User: The target is a DUF4286 domain-containing protein from Cytophagales.

Target sequence: MVVYNVTMNVDSGIEKDWFQWMKDIHIKNVIETGYFVDCKVFQLISDEPQGTTYAFQYFADAYEDVLKYQEEHGARLQMEVVSRYGDKVMSFRTMLEQVHQHIG

Starting antibody Fv, numbered sequentially along each chain: VH: QVQLVQSGAEVKKPGASVKVSCKASGYTFTQYLIHWVRQAPGQGLEWMGYIIPEDGSTKYNEKFKGKATMTSDTSASTAYMELSSLRSDDTAVYYCARYDVLTPSMDYWGQGTTVTVSS VL: DIVMTQSPSTLSASVGDRVTITCKASQSVFMQLAWYQQKPGKAPKLLISDANTLHSGVPSRFSGSGSGTEFTLTISSLQPDDFATYFCQQSVHHKSTFGQGTKLEIK

The predicted pose of the binder on its target:
Amino acid sequence: MVVYNVTMNVDSGIEKDWFQWMKDIHIKNVIETGYFVDCKVFQLISDEPQGTTYAFQYFADAYEDVLKYQEEHGARLQMEVVSRYGDKVMSFRTMLEQVHQHIG
Amino acid sequence: QVQLVQSGAEVKKPGASVKVSCKASGYTFTQYLIHWVRQAPGQGLEWMGYIIPEDGSTKYNEKFKGKATMTSDTSASTAYMELSSLRSDDTAVYYCARYDVLTPSMDYWGQGTTVTVSS
Amino acid sequence: DIVMTQSPSTLSASVGDRVTITCKASQSVFMQLAWYQQKPGKAPKLLISDANTLHSGVPSRFSGSGSGTEFTLTISSLQPDDFATYFCQQSVHHKSTFGQGTKLEIK
């Protein structure tokens, strides 16, 4: 299990519109590529002076699925965000490999 | 092969205008930004702005607002930059570059267009 | 505006040397830092994106490190082809600022 984690910092003035669009349109477009089985969205709990930070965690079966996603769709799908929100959303990416799962 | 081919060198008098073209090939034009960068003789690189080819929206470095106008023609996979009211200190090499929003960086550059402004 | 300051401005070195070029930002640019090589009369060429990711086709002797406000470009063993000018560039919010450049000269 691999997590393709997209962190987004969003200006407060567009946050409500952006989050609705992410839920209604963008996340679905990412999942529809077939490389991810799930997406969990987290908001950073922090006292931030510059916008609000969210983590979009896309779950893939293998690292190769994330690489293929990036090669085939990554630029196009990130351009959806950039075309709509420009410099009001900043994004960066990390990849996490699951090395343990403890069921409670 | 990703390629950006710019229009040829221009010699202009003060007060004239110039339009530099940047023809892209080897990739989907609307999936990347086009950035414009200038380099005055013997100097470093200076960012001028970008255009989003899909809808034509632009962002300018404040220094170049009113000086530069960026446009694009998606059917021709071509970006343009027009410089107005040219002055001698507009003499420079002007580059277009493909900007990958994912990395983010300018991964392919045009060959540059030399604009010389002299009286 | 974010100011990018490179050091040194000029570096003299010999083939086989290990060299390091530093880039400092006036405020955090996170990991959104790229390095470019430019030879006289030529367009810049991307070496490294996202602070430490080697661009396709770039020799492995080039590496990048750093985050936030301080970044380095390292060439582990200089080759004749590496004598050029190097620029860092930040891209926060897709707005770019370049460092002033570092000219790497043969000693």
């Amino acid at each position: 299990m691999v997590v393709y984690n997209v962190t987004m910092n969003v200006d407060s003035g567009i946050e409500k519109d952006w989050f609705q669009w992410m839920k209604d349109i963008h996340i679905k477009n990412v999942i529809e590529t077939g490389y991810f089985v799930d997406c969990k969205v987290f908001q950073l709990i922090s006292d931030e002076p510059q916008g609000t930070t969210y983590a979009f965690q896309y779950f893939a079966d293998a690292y190769e699925d994330v690489l293929k996603y990036q090669e085939e769709h990554g630029a196009r799908l990130q351009m959806e965000v950039v075309s709509r929100y420009g410099d009001k959303v900043m994004s960066f990416r990390t990849m996490l490999e699951q090395v343990h799962q403890h069921i409670g | 092969q990703v390629q950006l081919v710019q229009s040829g060198a221009e010699v202009k008098k003060p007060g004239a205008s110039v339009k530099v073209s940047c023809k892209a090939s080897g990739y989907t034009f609307t999936q990347y930004l086009i950035h414009w960068v200038r380099q005055a003789p013997g100097q470093g690189l200076e960012w001028m702005g970008y255009i989003i080819p899909e809808d034509g929206s632009t962002k300018y470095n404040e220094k170049f607002k009113g000086k530069a106008t960026m446009t694009s023609d998606t059917s021709a996979s071509t970006a343009y930059m027009e410089l107005s009211s040219l002055r001698s200190d507009d003499t420079a090499v002007y580059y277009c570059a493909r900007y990958d929003v994912l990395t983010p960086s300018m991964d392919y550059w045009g060959q540059g267009t030399t604009v010389t402004v002299s009286s | 505006d974010i100011v990018m300051t490179q050091s040194p401005s000029t570096l003299s070195a010999s083939v086989g040397d290990r060299v390091t070029i530093t880039c400092k930002a006036s405020q955090s640019v996170f990991m959104q830092l790229a390095w470019y090589q430019q030879k006289p009369g030529k367009a810049p060429k991307l070496l490294i994106s996202d602070a430490n990711t080697l661009h396709s086709g770039v020799p492995s002797r080039f590496s990048g490190s750093g985050s936030g406000t301080e970044f380095t470009l390292t060439i582990s063993s200089l080759q004749p082809d590496d004598f050029a000018t190097y620029f860092c560039q930040q891209s926060v919010h897709h707005k770019s600022t370049f460092g002033q450049g570092t000219k790497l000269e043969i000693k």

Expert: Nothing here comes from an experiment; the structures and all effects on binding are a model's predictions.

User: The first round changes E to D at heavy-chain position 54, in CDR-H2. What happens?

Expert: The variant ranks about level with the start, which remains the working design. Either acidic side chain only grazes target S83, so shortening it appears to change little.

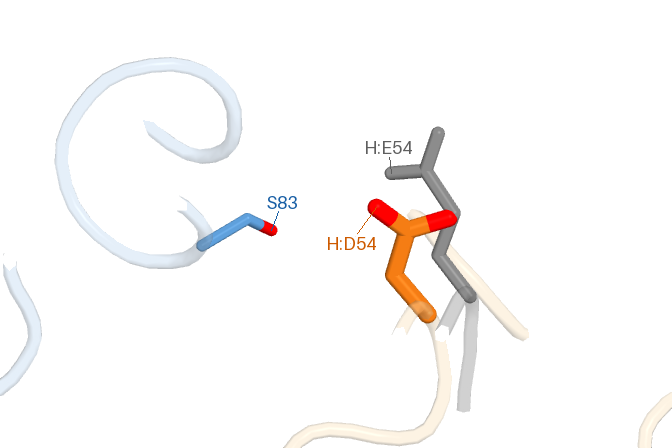
Heavy-chain E to D at position 54 beside target S83, with the old side chain gray, the new one orange and the target's residues blue. Throughout, dashed lines are the polar contacts of just the one model drawn; some don't hold up in repeat predictions, and the text doesn't count them.

User: What about Q to I at light-chain position 32, in CDR-L1?

Expert: That is a predicted gain, and it enters the working design. Glutamine hydrogen-bonds to the backbone of target S91, whereas isoleucine rests against the neighbouring strand residues M90 and F92. Covering these hydrophobic side chains seems to outweigh losing both the hydrogen bond and a contact between heavy-chain I52 and target V82.

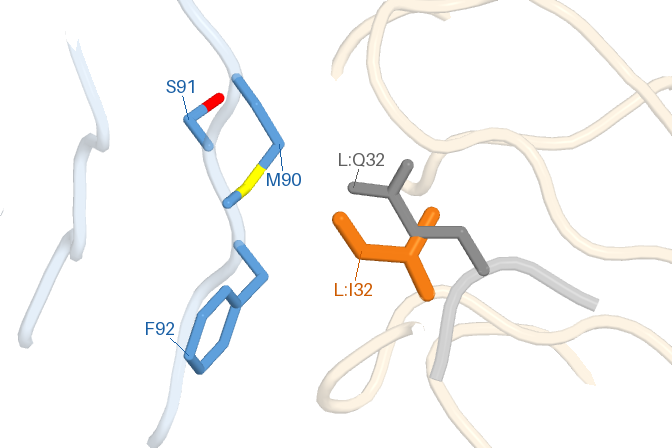
Light-chain Q to I at position 32, with target M90, S91 and F92.

User: And I to E at that same light-chain position 32?

Expert: It ranks lower, so isoleucine stays. Glutamate gives up the packing against target M90 and F92 and hardly reaches S91. A charged group is probably a poor partner for this nonpolar patch.

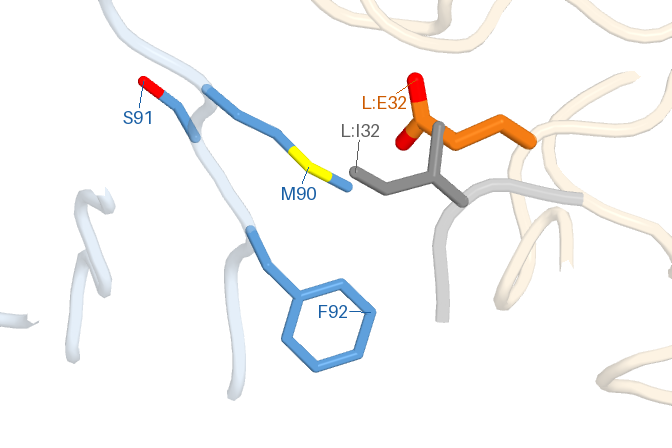
Light-chain I to E at position 32, next to target M90, S91 and F92.

User: How does Y to H at heavy-chain position 32, in CDR-H1, fare?

Expert: The model sees little difference, and the working design keeps tyrosine. Tyrosine lies against A75 on a target helix, while histidine just brushes A75 and M79. The looser contact carries no evident cost.

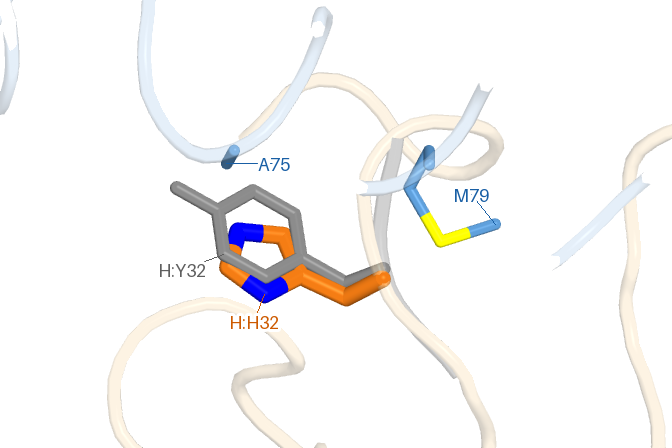
Heavy-chain Y to H at position 32, near target A75 and M79.

User: This round pairs two heavy-chain mutations: Q to Y at position 31, in CDR-H1, and V to L at position 101, in CDR-H3. What is the result?

Expert: The pair outperforms the working design in silico, and both mutations carry forward. Tyrosine retains glutamine's contact with target R76 and adds A75. Leucine meets target Q78, M79 and V82 just as valine does, though its greater length may fill the space better. Nearby, heavy-chain L102 picks up target Q78, and heavy-chain E54 trades a hydrogen bond to target S83 for packing against M79. Fuller coverage of the helix is a plausible reason, but neither mutation can be credited separately.

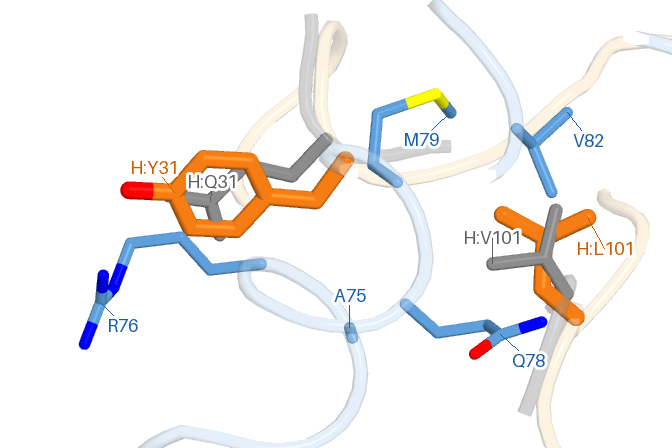
Heavy-chain Q to Y at position 31 and V to L at position 101, with target A75, R76, Q78, M79 and V82.

User: What does Y to F at heavy-chain position 31 do?

Expert: The ranking hardly moves, so tyrosine is retained. Phenylalanine sits against the same target residues, A75 and R76, although heavy-chain E54 loses its contact with target M79. The tyrosine hydroxyl looks dispensable.

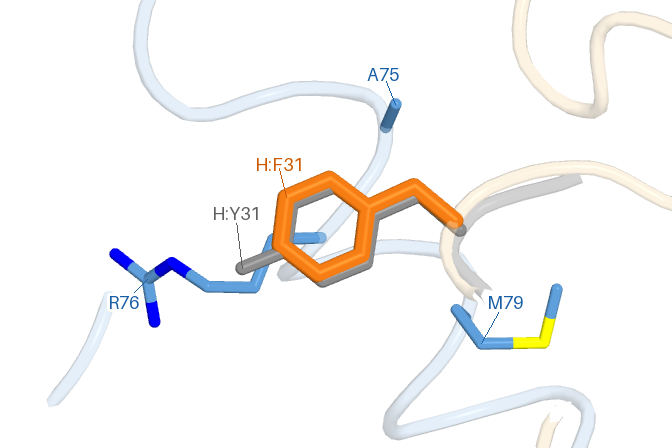
Heavy-chain Y to F at position 31, with target A75, R76 and M79.

User: And Y to L at heavy-chain position 31?

Expert: This variant is about as likely to bind, by the model, and the working design is unchanged. Leucine also covers target A75 and R76, and heavy-chain E54 again parts from target M79. Since tyrosine, phenylalanine and leucine fare alike, nonpolar bulk appears sufficient here, with or without a ring.

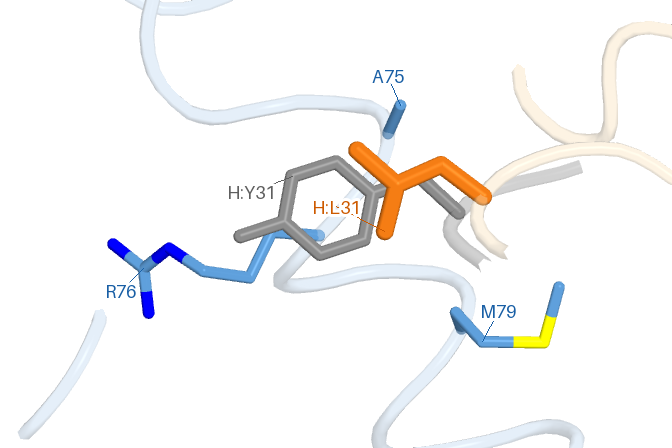
Heavy-chain Y to L at position 31, beside target A75, R76 and M79.

User: What comes of Y to I at heavy-chain position 32?

Expert: A predicted loss, so tyrosine stays. Isoleucine has only a glancing contact with target A75, where tyrosine packs, and heavy-chain E54 comes off target M79. Histidine also loosens the A75 contact without a penalty, so that alone cannot explain the result. The position may suit a flat ring better than a branched side chain.

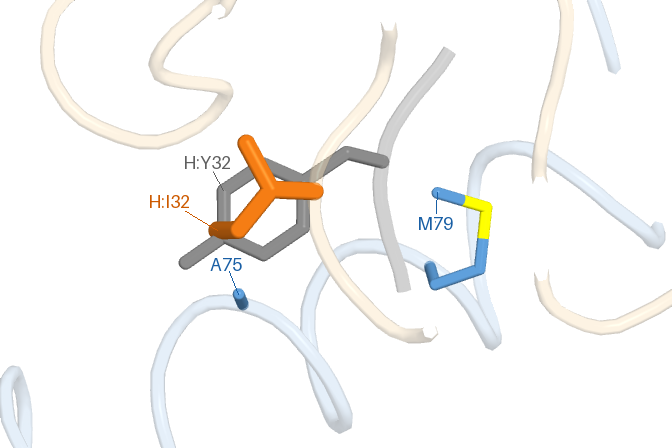
Heavy-chain Y to I at position 32, with target A75 and M79.

User: How about H to F at light-chain position 94, in CDR-L3?

Expert: It ranks higher and becomes the working design. Histidine only skims target V82 in the preceding design, while phenylalanine presses against both V82 and the loop residue D87. The larger, more hydrophobic ring probably suits the valine, and the gain comes even though light-chain K95 loses its salt bridge to target D87.

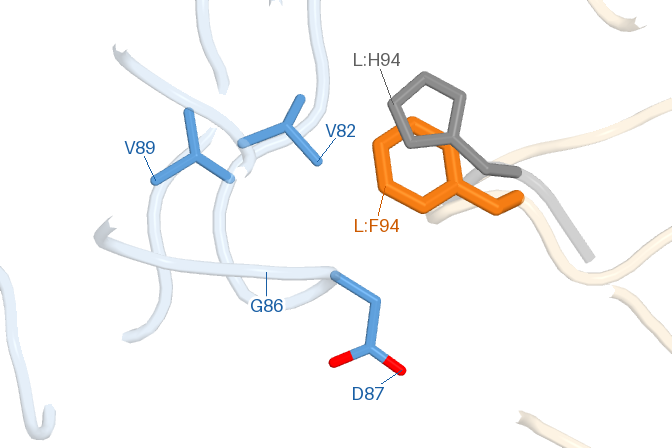
Light-chain H to F at position 94, among target V82, G86, D87 and V89.

User: What follows from F to N at light-chain position 94?

Expert: The variant underperforms in silico, and phenylalanine is kept. Asparagine loses the packing against target D87 and scarcely meets V82. Being small and polar, it presumably cannot replace the ring's nonpolar surface.

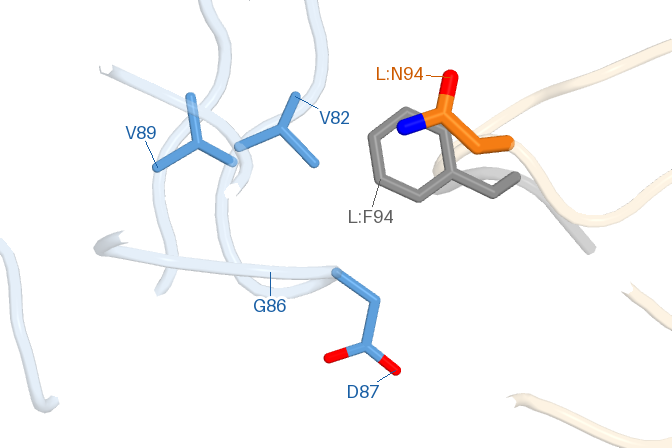
Light-chain F to N at position 94, with target V82, G86, D87 and V89.

User: In CDR-H3, what is the effect of L to Y at heavy-chain position 101?

Expert: It ranks far lower, so leucine remains. Tyrosine still contacts target Q78, M79 and V82, and even adds hydrogen bonds to the backbone of A75 and M79, so the contacts do not explain the drop. One possibility is that a long, rigid ring fits poorly in a space that accommodates valine or leucine.

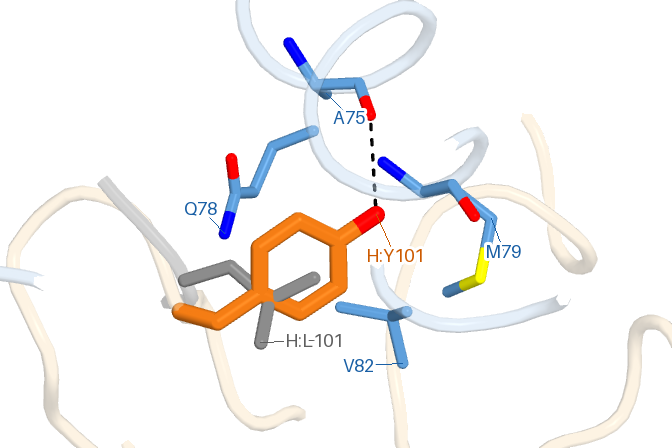
Heavy-chain L to Y at position 101, with target A75, Q78, M79 and V82.

User: And H to F at light-chain position 93, in CDR-L3?

Expert: By the model, this design is more likely to bind, and it takes over as the working design. Histidine hydrogen-bonds to the backbone of target D87 and leans on M90. Phenylalanine gives up that bond but spreads across target N9, K88, V89 and M90. As at light-chain position 32, broader packing along the strands seems worth more than a backbone hydrogen bond.

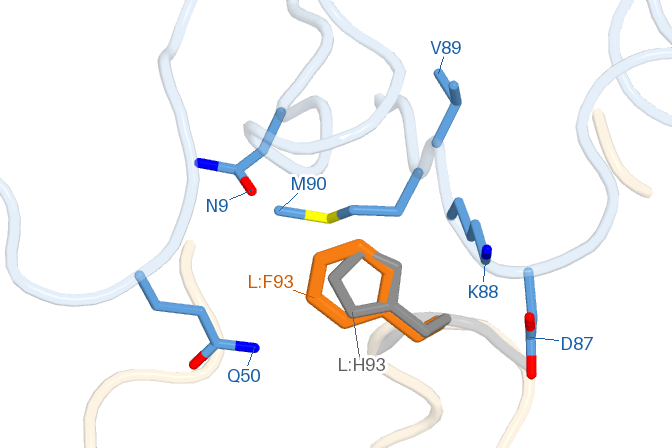
Light-chain H to F at position 93, with target N9, Q50, D87, K88, V89 and M90.

User: With light-chain F93 in place, how does F to N at light-chain position 94 compare?

Expert: It is again a predicted loss, and the working design stands. The ring's packing against target V82 and D87 shrinks to a faint touch on V82. Light-chain F93 gains target D87 but loses N9, light-chain K95 recovers its salt bridge to D87, and heavy-chain L33 meets target M79. These adjustments apparently do not make up for the missing ring.

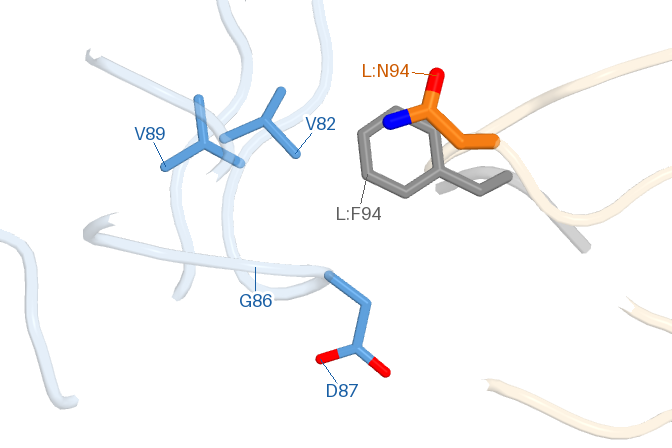
Light-chain F to N at position 94, beside target V82, G86, D87 and V89.

User: What about two light-chain mutations together, F to I at position 93 and F to Q at position 94?

Expert: The predicted loss is large, so both phenylalanines stay. Isoleucine contacts target V82 and D87 in place of N9, K88, V89 and M90, while glutamine keeps D87 but lets go of V82. Light-chain I32 also loses target M90, although light-chain F30 gains target N9 and heavy-chain L33 gains target M79. Reduced coverage of the strands may be why this fares so poorly, but each mutation's share is unknown.

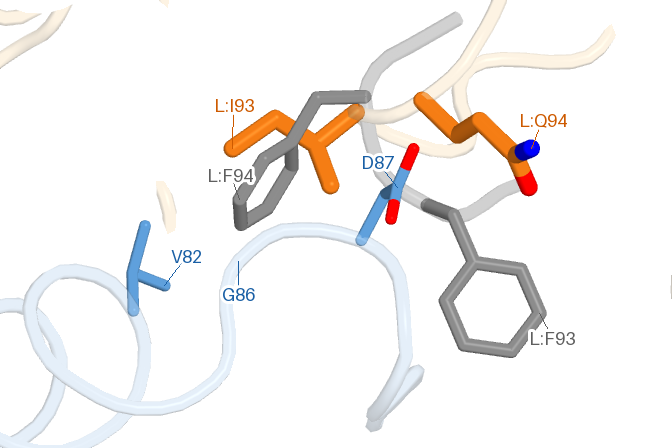
Light-chain F to I at position 93 and F to Q at position 94, with the old binder overlaid on the new pose near target V82, G86 and D87.

User: What does D to N at heavy-chain position 55, in CDR-H2, bring?

Expert: Neither a clear gain nor a clear loss is predicted, so aspartate stays. Aspartate makes only marginal contact with target S83, whereas asparagine hydrogen-bonds to its backbone. Such a bond may add little because water can satisfy the same groups.

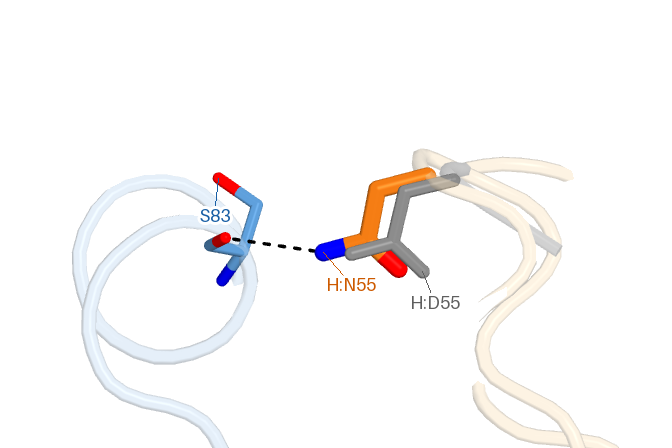
Heavy-chain D to N at position 55, next to target S83.

User: Which design ranks highest overall?

Expert: The current working design, which ranks far above the start and has a confidently predicted interface. Its heavy chain carries Q to Y at position 31 and V to L at position 101. Its light chain carries Q to I at position 32 and H to F at positions 93 and 94.

Its sequence: VH: QVQLVQSGAEVKKPGASVKVSCKASGYTFTYYLIHWVRQAPGQGLEWMGYIIPEDGSTKYNEKFKGKATMTSDTSASTAYMELSSLRSDDTAVYYCARYDLLTPSMDYWGQGTTVTVSS VL: DIVMTQSPSTLSASVGDRVTITCKASQSVFMILAWYQQKPGKAPKLLISDANTLHSGVPSRFSGSGSGTEFTLTISSLQPDDFATYFCQQSVFFKSTFGQGTKLEIK

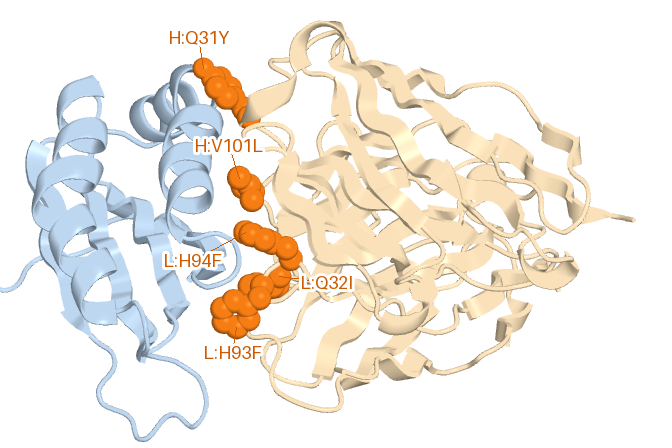
The whole final complex, with the target pale blue, the binder pale orange and the side chains that differ from the start as orange spheres.

User: So what does this target want from a binder?

Expert: The predictions favor well-fitted hydrophobic side chains across its strands and helix. On the strands, they favor a nonpolar residue such as isoleucine at light-chain position 32, against target M90 and F92, with light-chain F30 and M31 alongside. They also favor phenylalanine at light-chain positions 93 and 94, the first spanning target N9 and K88 to M90, the second covering V82 and D87.

On the helix, the favored arrangement has leucine at heavy-chain position 101 against target Q78, M79 and V82, with heavy-chain L102 beside it. Heavy-chain position 31 accepts tyrosine, phenylalanine or leucine over target A75 and R76, while heavy-chain position 32 does better with tyrosine or histidine than with isoleucine. Heavy-chain K59 forms a modelled salt bridge with target D87, though no round tests its worth.

The predictions argue against glutamate at light-chain position 32, a small polar residue at light-chain position 94, replacing both CDR-L3 phenylalanines, and tyrosine at heavy-chain position 101. Conservative polar changes near target S83 make little difference, and an added hydrogen bond is not in itself a reason to expect tighter binding.